# Fitting a minibinder to a helix and strand edge of a peroxiredoxin

A nonpolar helix face and the edge of a β-strand ask different things of a partner. The first offers greasy side chains to be covered, while the second offers backbone groups that form hydrogen bonds only at the proper spacing and angle. The site on this peroxiredoxin from Gammaproteobacteria has both, with acidic side chains nearby. A 92-residue minibinder approaches it with its first helix and its last strand. All structures and effects on binding described here are computed with a model, not measured.

Target sequence: MTERLLIVVNNSNPHNPCEIVEPIYNATVAAAMDYHVELIFSGSSGEILVKGVAESILTLKEDKTVYQLIQEAHETGVQIKATKHLTLRWGEELIPEVDDIVGAGYVISEVMGNSTETLCY

Starting binder sequence: SADNARVVVDADGRAFLILASGNRHEVDSEFFALLMARIQREAGDNYSVTARQEGDRVEATVTLPKARFTFPLRLNDDGTLAILSMVKRRRN

Co-folded model of the target and the binder:
């Protein structure tokens, strides 16, 4: 049985690299360890998925942008998803790494999954 | 130490944590409310809630046969609880 990790980012400030980097990094590490990883951004945290936003934000080391971290996560196999209200709030232009747009019912059903561990930020 | 607690979801979809003291606090989180409503609908009476308060921090644990949810919460000045995070772990 493949291990599944769900990471929900709900309350992290997208413009604060200290807050937004941790869930992205943890998702990438878990995917590298062969977990099936979903990384779902909801609430105000989802602004990070709007085109142009993550590429303007440097990590604390200033050697990478947050967008480069998102790209690395996606290349490692992380499934990146946004909640539906993001498209209503900021329009339709999300980064291409967003694999799906989902509703609250989907998120709750994934949290309740018998084979899923969950971290919510 | 953690004591028995209860969660009530009202008809408007608001969730309340009721501590062993009898103190009642709304949890200001749609995610928490939806999750607890789903747990109550699917598990019936087959779950438990415990909570421990230390100052303005409350740690609530919701336990099902196959899962445990841990919620570190913060008590706001208006008496509501803010969700700080959540961890859901599977159980053997």
């Amino acid at each position: 049985m493949t291990e599944r990790l769900l990471i929900v980012v709900n309350n992290s400030n997208p413009h604060n690299p200290c807050e937004i980097v941790e869930p992205i990094y943890n998702a990438t590490v878990a995917a590298a360890m062969d977990y099936h990883v979903e990384l779902i951004f909801s609430g105000s945290s989802g602004e990070i998925l709007v085109k142009g936003v993550a590429e303007s934000i440097l990590t604390l080391k200033e050697d990478k942008t947050v967008y480069q971290l998102i790209q690395e996560a996606h290349e490692t196999g992380v499934q990146i998803k946004a909640t539906k209200h993001l498209t209503l709030r900021w329009g339709e232009e999300l980064i291409p790494e967003v694999d799906d747009i989902v509703g609250a019912g989907y998120v709750i059903s994934e949290v309740m999954g018998n084979s899923t561990e969950t971290l919510c930020y | 130490s953690a004591d028995n607690a209860r969660v009530v979801v009202d008809a408007d979809g608001r969730a309340f944590l009721i501590l062993a003291s009898g103190n009642r606090h709304e949890v200001d989180s749609e995610f928490f409310a939806l999750l607890m409503a789903r747990i109550q609908r699917e598990a019936g009476d087959n779950y438990s809630v415990t909570a421990r308060q230390e100052g303005d921090r409350v740690e609530a644990t919701v336990t099902l046969p196959k899962a445990r949810f841990t919620f570190p919460l913060r008590l706001n000045d208006d008496g509501t609880l803010a969700i700080l995070s959540m961890v859901k772990r599977r159980r053997n």

Each round mutates the best design so far, initially the starting binder. Mutations are always in the binder, and residues numbered above 100 always belong to the target.

## Round 1: Phe31Leu and Val87Leu

With Phe31Leu and Val87Leu, the design is expected to be a much weaker binder. Phe31, in the binder's helix, lies against the target's Ile108 and Val111, whereas the smaller leucine loses both and meets Cys120 instead. Strand position 87 touches Leu119 with either side chain. Uncovering the target's helix is a plausible cause, though the mutations are not tested separately.

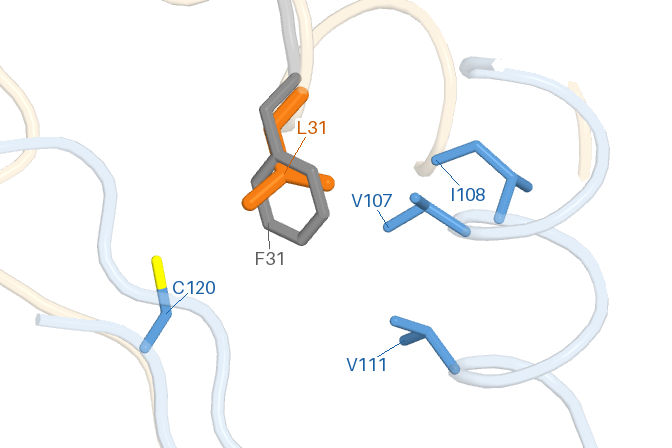
Phe31Leu near Ile108, Val111 and Cys120, with the old side chain gray, the new one orange and the target's residues blue. These views use one predicted model apiece and draw its polar contacts as dashes; only those that persist from model to model count as bonds in the text.

## Round 2: Ile39Trp and Arg89His

Ile39Trp with Arg89His is predicted to impair binding severely. Helix residue Ile39 rests on the target's Met112, and strand residue Arg89 forms a salt bridge with Glu117. Tryptophan is far bulkier than isoleucine, and histidine is shorter than arginine and mostly neutral. Either could be responsible, but the variant cannot be placed reliably on the target, so its contacts are unknown.

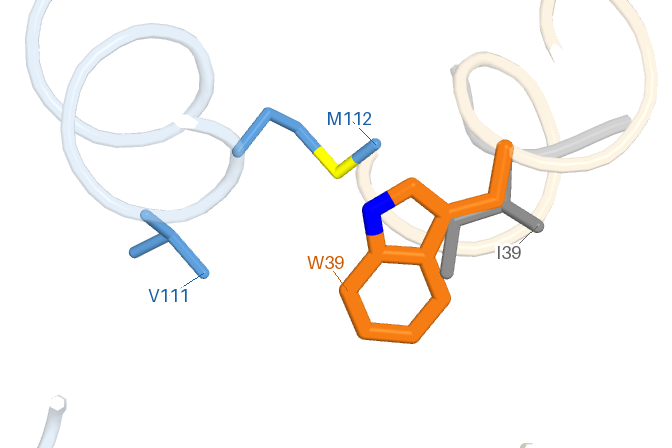
Ile39Trp near Val111 and Met112, with the variant laid onto the earlier design's pose.

## Round 3: Leu34Tyr and Arg38Trp

A much weaker binder is expected from Leu34Tyr and Arg38Trp. Both original helix residues touch the target's Ile108, and Arg38 also lies along Met112 and hydrogen-bonds to Ser109. Rigid rings may be unable to reproduce the fit of a flexible chain with a polar tip. The variant's position is uncertain.

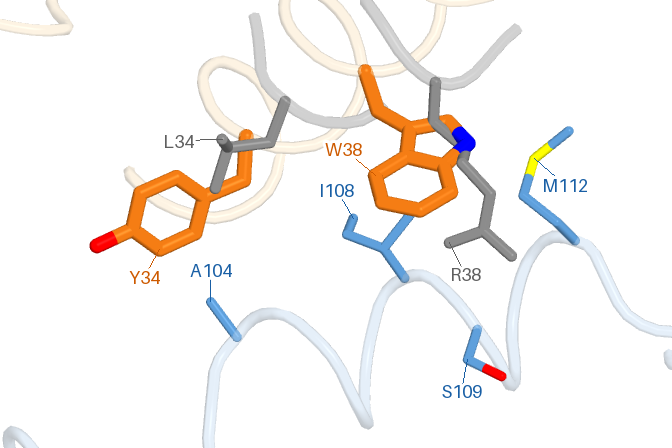
Arg38Trp and Leu34Tyr near Ile108, Ser109 and Met112.

## Round 4: Leu34Val and Arg38Ala

Leu34Val and Arg38Ala shrink the same side chains and are predicted to impair binding greatly. No dependable arrangement emerges. Valine has less reach toward the target's Ile108, and alanine cannot replace the side-chain bond to Ser109. Since both larger and smaller pairs fare badly, this stretch of helix may need a close match in shape.

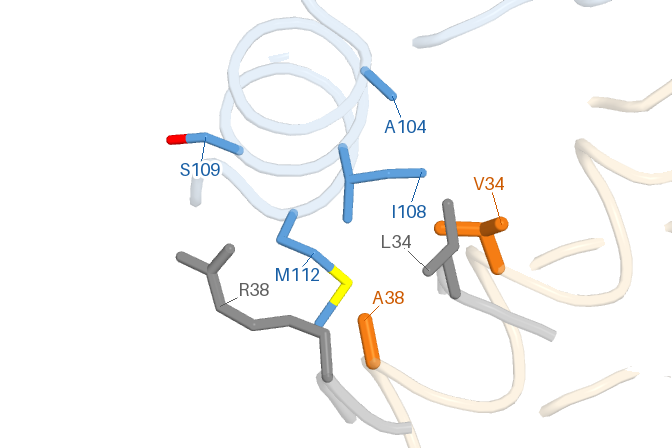
Arg38Ala and Leu34Val near Ile108, Ser109 and Met112.

## Round 5: Ile39Phe and Leu84Asp

The design carrying Ile39Phe and Leu84Asp is expected to bind far more weakly. A ring replaces the isoleucine on the target's Met112, and a charge replaces a strand leucine that only grazes Tyr121. Aspartate is a poor strand former and could disturb the binder itself, but the modelled complex is too uncertain to tell.

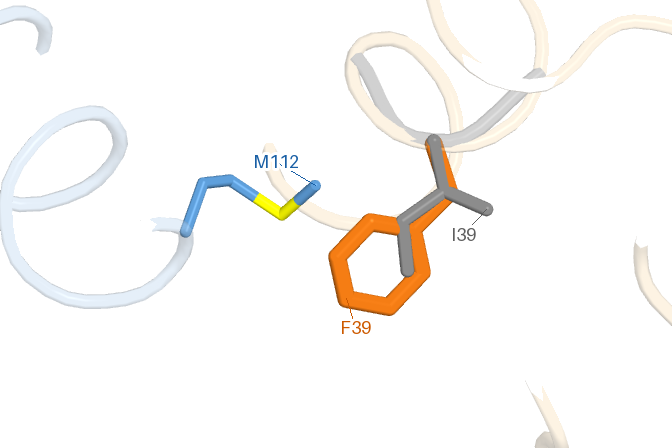
Ile39Phe beside Met112, with the variant laid onto the earlier design's pose.

## Round 6: Arg38Thr and Lys88Gln

Together, Arg38Thr and Lys88Gln are predicted to impair binding sharply. Lys88 reaches from the binder's strand to hydrogen-bond with the target backbone at Val111, Gly113 and Thr116. An ammonium group suits the carbonyl oxygens exposed where a helix ends, and neutral glutamine probably serves them less well. Threonine also lacks the reach of Arg38. The new contacts remain unresolved.

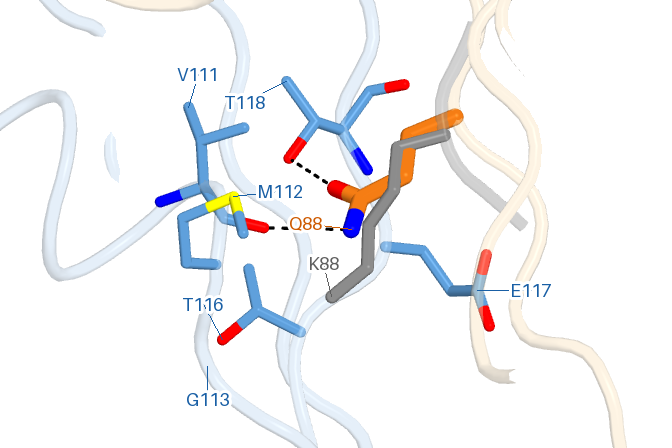
Lys88Gln near Val111, Gly113, Thr116 and Thr118.

## Round 7: Leu35Ala and Ile39Asp

Leu35Ala plus Ile39Asp gives what is expected to be a much weaker binder, with no trustworthy placement. Leu35 spans the target's Ile108, Val111 and Met112, and Ile39 adds cover over Met112. Alanine would leave a gap, while aspartate would bring a charge against a surface unable to compensate for its lost water.

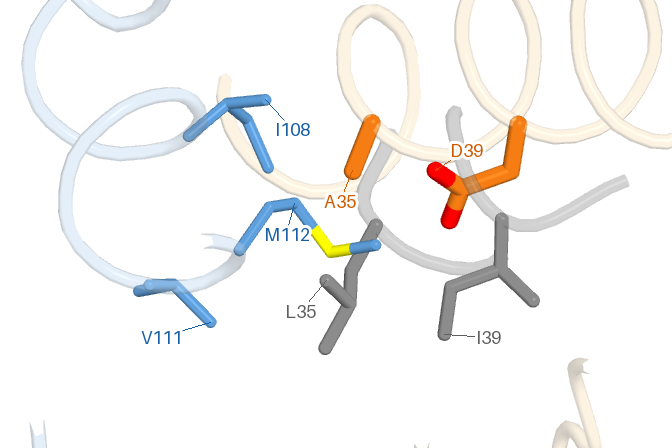
Leu35Ala and Ile39Asp near Ile108, Val111 and Met112.

## Round 8: Leu34Ile and Arg90Met

A large predicted impairment of binding follows Leu34Ile and Arg90Met. Position 34 still meets the target's Ile108. Arg90, near the binder's end, forms salt bridges with the target's Glu3 and Glu117, and methionine loses these and the contact with Ser115. It keeps Asn114 and the backbone bond to Glu117. The missing charge is a likely contributor, although the isoleucine may also cost something.

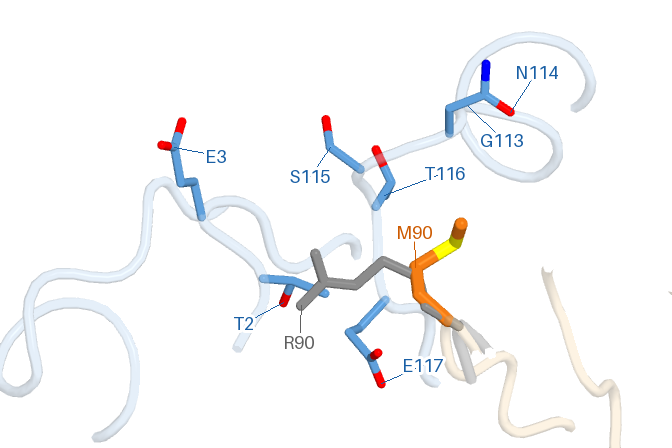
Arg90Met near Glu3, Asn114, Ser115 and Glu117.

## Round 9: Phe69Trp and Val87Ser

Phe69Trp and Val87Ser are predicted to impair binding heavily. Phe69 reaches from another binder strand to the target's Val111, where a larger ring may not fit. Serine gives up the nonpolar branch that Val87 lays against Leu119. Both explanations are tentative because the variant has no well-defined binding position.

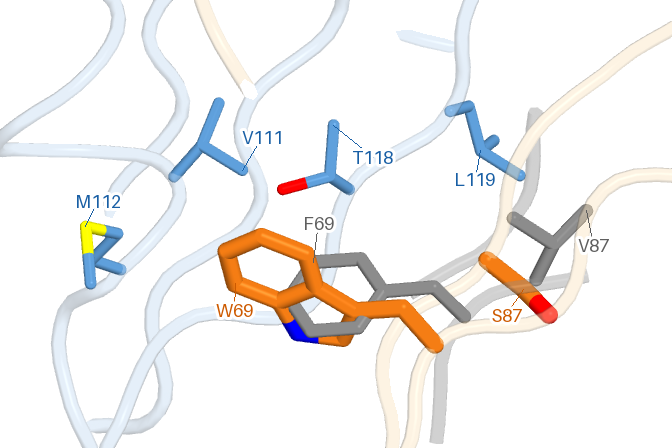
Phe69Trp and Val87Ser near Val111 and Leu119.

## Round 10: Leu34Lys and Arg90Glu

With Leu34Lys and Arg90Glu, a far weaker binder is expected. Lysine introduces a charge where leucine meets the target's Ile108, and glutamate reverses the charge that paired with the target's Glu3 and Glu117. Repulsion is a reasonable inference, though the complex cannot be modelled with confidence.

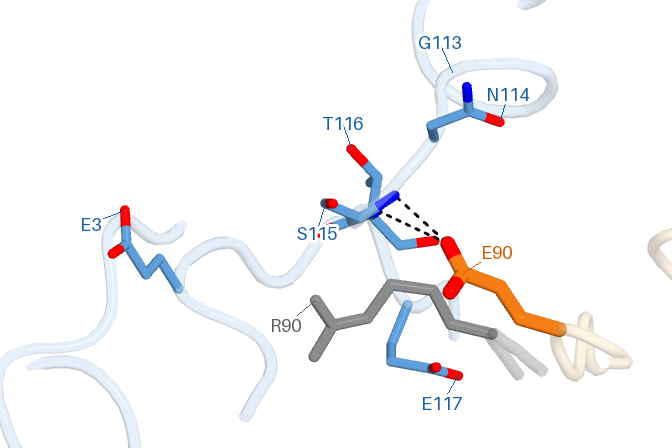
Arg90Glu near Glu3, Ser115 and Glu117.

## Round 11: Arg41Lys and Ile83Leu

Arg41Lys and Ile83Leu are predicted to improve binding, and this variant becomes the best design so far. Helix position 41 has no lasting target contact before or after. In the last strand, Ile83 only brushes the target's Asn11, whereas Leu83 makes a backbone hydrogen bond to it. Elsewhere, the binder's Phe31 gains contact with Cys120, and Arg90 no longer lies closely against Glu117 but keeps the salt bridge. Removing the branch next to the backbone at 83 may let the strand settle differently, though neither mutation can be credited alone.

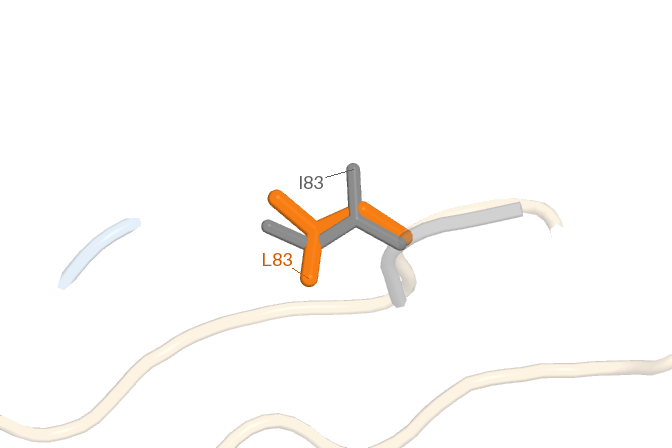
Ile83Leu, with no target residue close enough to be drawn.

## Round 12: Thr63Ile and Pro72Gln

Adding Thr63Ile and Pro72Gln yields a design expected to be a stronger binder, and both are carried forward. These strand positions make no persistent contact with the target in either form. The only interface change is that the binder's Lys88 stops resting against Thr116 while keeping its hydrogen bonds, so the contacts do not explain the gain. Isoleucine favors strands and glutamine restores the backbone NH that proline lacks, which might steady the binder's fold.

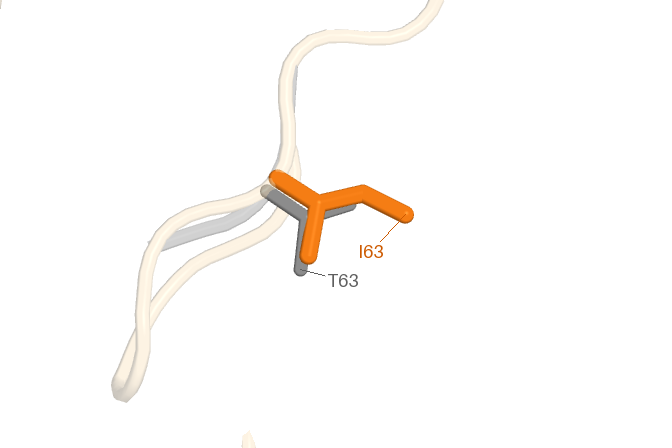
Thr63Ile, with no target residue near enough to be drawn.

## Round 13: Ile18Glu and Ala37Gln

Ile18Glu and Ala37Gln are predicted to leave binding essentially unchanged, and they are not retained. Neither strand position 18 nor helix position 37 engages the target consistently, before or after, which may be why polar replacements pass with little effect.

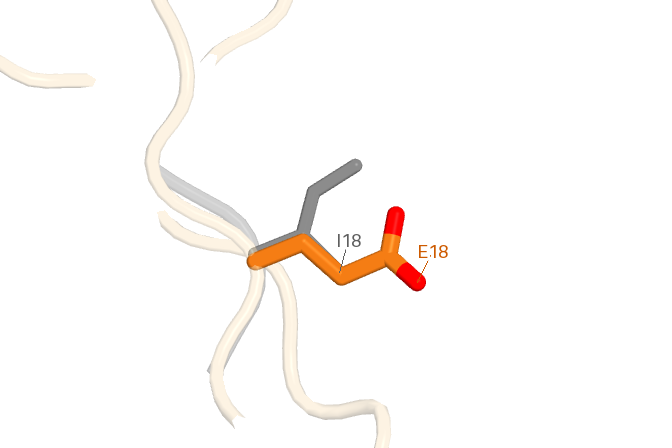
Ile18Glu, with no target residue within drawing range.

## Round 14: Phe69Leu and Lys88Ile

The pair Phe69Leu and Lys88Ile is expected to make a much weaker binder, whose placement is unreliable. In the best design so far, Phe69 only skims the target's Val111 and Met112, while Lys88 retains its bonds to the backbone of Val111, Gly113 and Thr116. An isoleucine side chain cannot donate hydrogen bonds, though losing the ring at 69 may matter too.

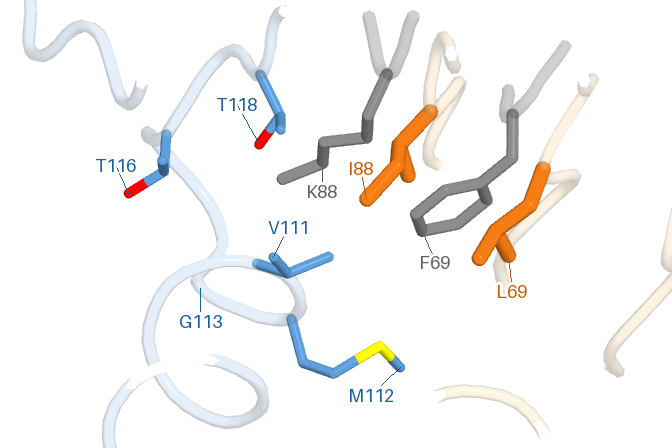
Lys88Ile and Phe69Leu near Val111, Met112, Gly113 and Thr116.

## Round 15: Val87Asp and Lys88Leu

Binding is predicted to be greatly impaired by Val87Asp and Lys88Leu. Aspartate replaces the binder's nonpolar partner for Leu119, and leucine removes the ammonium group that bonds to the target backbone. The resulting contacts are uncertain. Every replacement of Lys88 has lacked its charge and accompanied a large predicted loss, though always alongside another mutation.

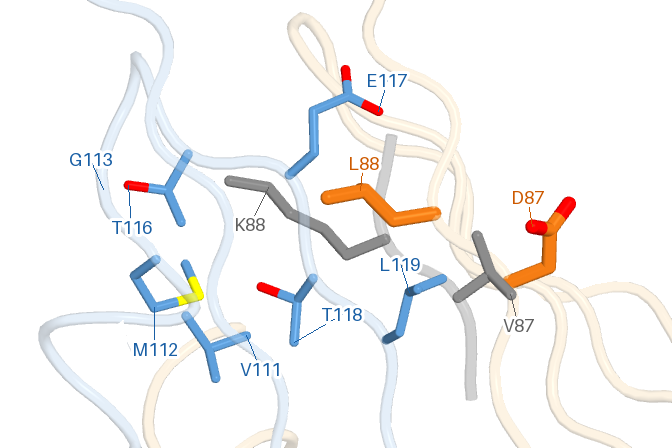
Lys88Leu and Val87Asp near Val111, Gly113, Thr116 and Leu119, with the variant laid onto the earlier design's pose.

## Round 16: Ile39Val and Ser85Pro

Ile39Val with Ser85Pro is expected to be a far weaker binder, with no convincing arrangement on the target. Valine shortens the side chain on the target's Met112. Ser85 has only a glancing contact with Cys120, but it adjoins Met86, whose backbone pairs with that residue. Proline could distort the strand just where this pairing occurs.

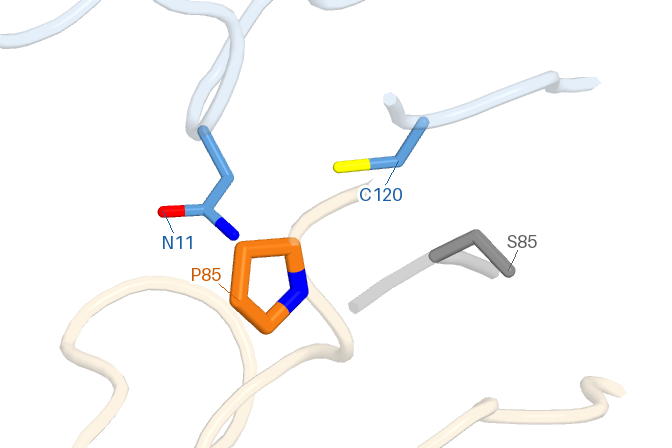
Ser85Pro near Asn11 and Cys120, with the variant laid onto the earlier design's pose.

## Round 17: Glu42Arg and Phe69Asn

Glu42Arg and Phe69Asn are predicted to impair binding substantially. The binder's Glu42 hardly reaches the target's Met112, whereas arginine lies against it and hydrogen-bonds to its backbone. Asn69 loses the phenylalanine's light contacts with Val111 and Met112. These changes do not readily explain so large a loss. Phe69 may support the binder's own structure, which would fit the poor results with tryptophan and leucine as well.

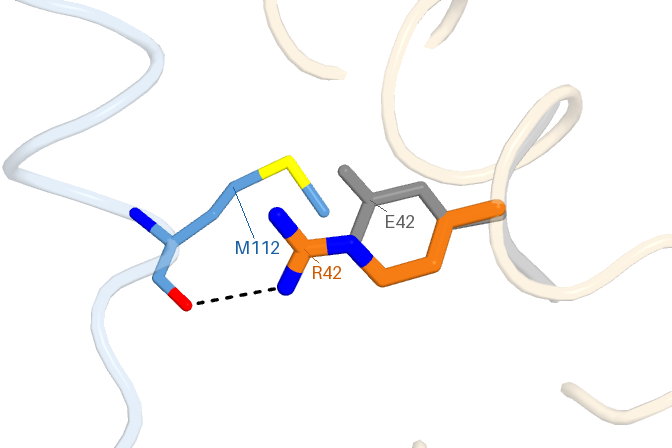
Glu42Arg beside Met112.

## Round 18: Phe31Lys and Arg90Lys

A much weaker binder is predicted for Phe31Lys with Arg90Lys. The first puts a charge in place of the ring covering the target's Ile108, Val111 and Cys120. The second preserves the positive charge facing the target's Glu3 and Glu117 but gives up arginine's broad guanidinium group. Where the variant would sit is unclear.

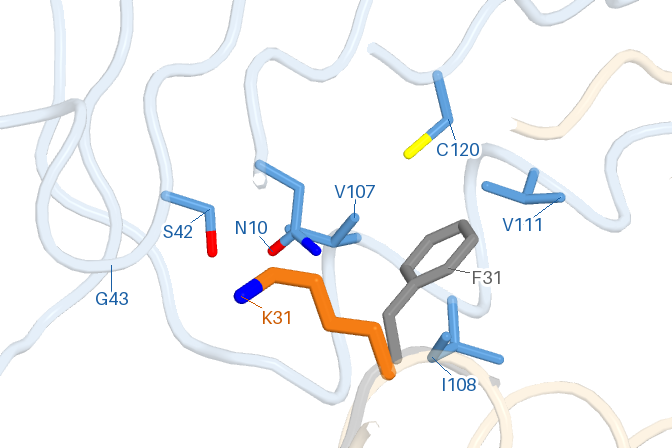
Phe31Lys near Ile108, Val111 and Cys120, with the variant laid onto the earlier design's pose.

## Round 19: Phe31Tyr and Arg90Lys

Phe31Tyr with Arg90Lys is predicted to impair binding, though less severely than the previous pair. Tyr31 leaves the phenylalanine's partners for the target's Asn10, Ser42, Ala104 and Val107, hydrogen-bonding to Ser42. Lys90 keeps the salt bridge to the target's Glu3 but loses the one to Glu117. The binder's Leu35 and Arg89 lose close contact with Ile108 and Glu117 respectively, while Phe69 gains it with Val111.

Because the two rounds share Arg90Lys, their difference isolates position 31, where tyrosine is better tolerated than lysine. Its hydroxyl may draw the ring toward a polar partner at the expense of the original fit.

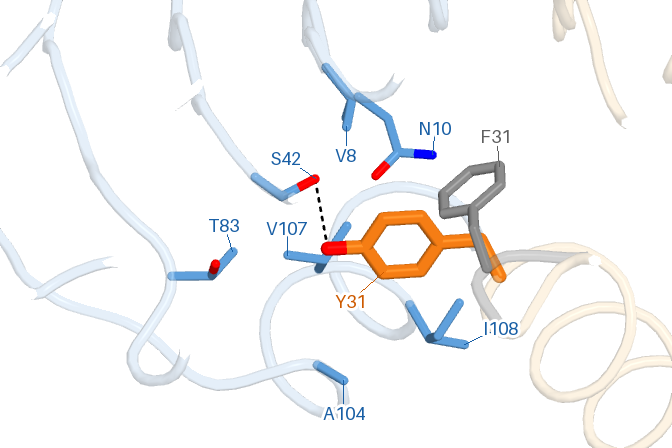
Phe31Tyr near Asn10, Ser42, Ala104 and Val107.

## The final design

The best design overall comes from round 12 and carries Arg41Lys, Thr63Ile, Pro72Gln and Ile83Leu. It is expected to be a much stronger binder than the starting design, and its interface is modelled with confidence.

Final binder sequence: SADNARVVVDADGRAFLILASGNRHEVDSEFFALLMARIQKEAGDNYSVTARQEGDRVEATVILPKARFTFQLRLNDDGTLALLSMVKRRRN

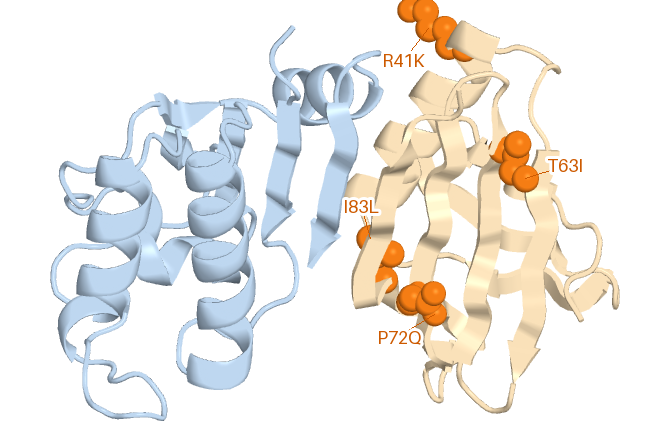
The final complex, with the target pale blue, the binder pale orange and the side chains that differ from the start as orange spheres.

## What this target wants from a binder

The predictions favor closely fitted nonpolar side chains over the target's Ile108, Val111 and Met112. The binder supplies Phe31, Leu34, Leu35 and Ile39, with Arg38 adding both a long chain and a bond to Ser109. Phe69 also seems worth keeping despite its light contact.

Along the target's strand, they favor regular backbone pairing, from Met86 to Cys120 and from Lys88 to Thr118, with Val87 against Leu119. Positive side chains suit the adjoining polar region: Lys88 for the backbone around the helix end, Arg89 for Glu117, and Arg90 for the target's Glu3 and Glu117.

Because mutations came in pairs, these preferences are inferences. The changes to avoid are resized or charged side chains at the nonpolar positions, loss of the basic residues, and proline or aspartate in the pairing strand. The predicted gains come from mutations at the margin of the interface or away from it, with the central side chains left in place.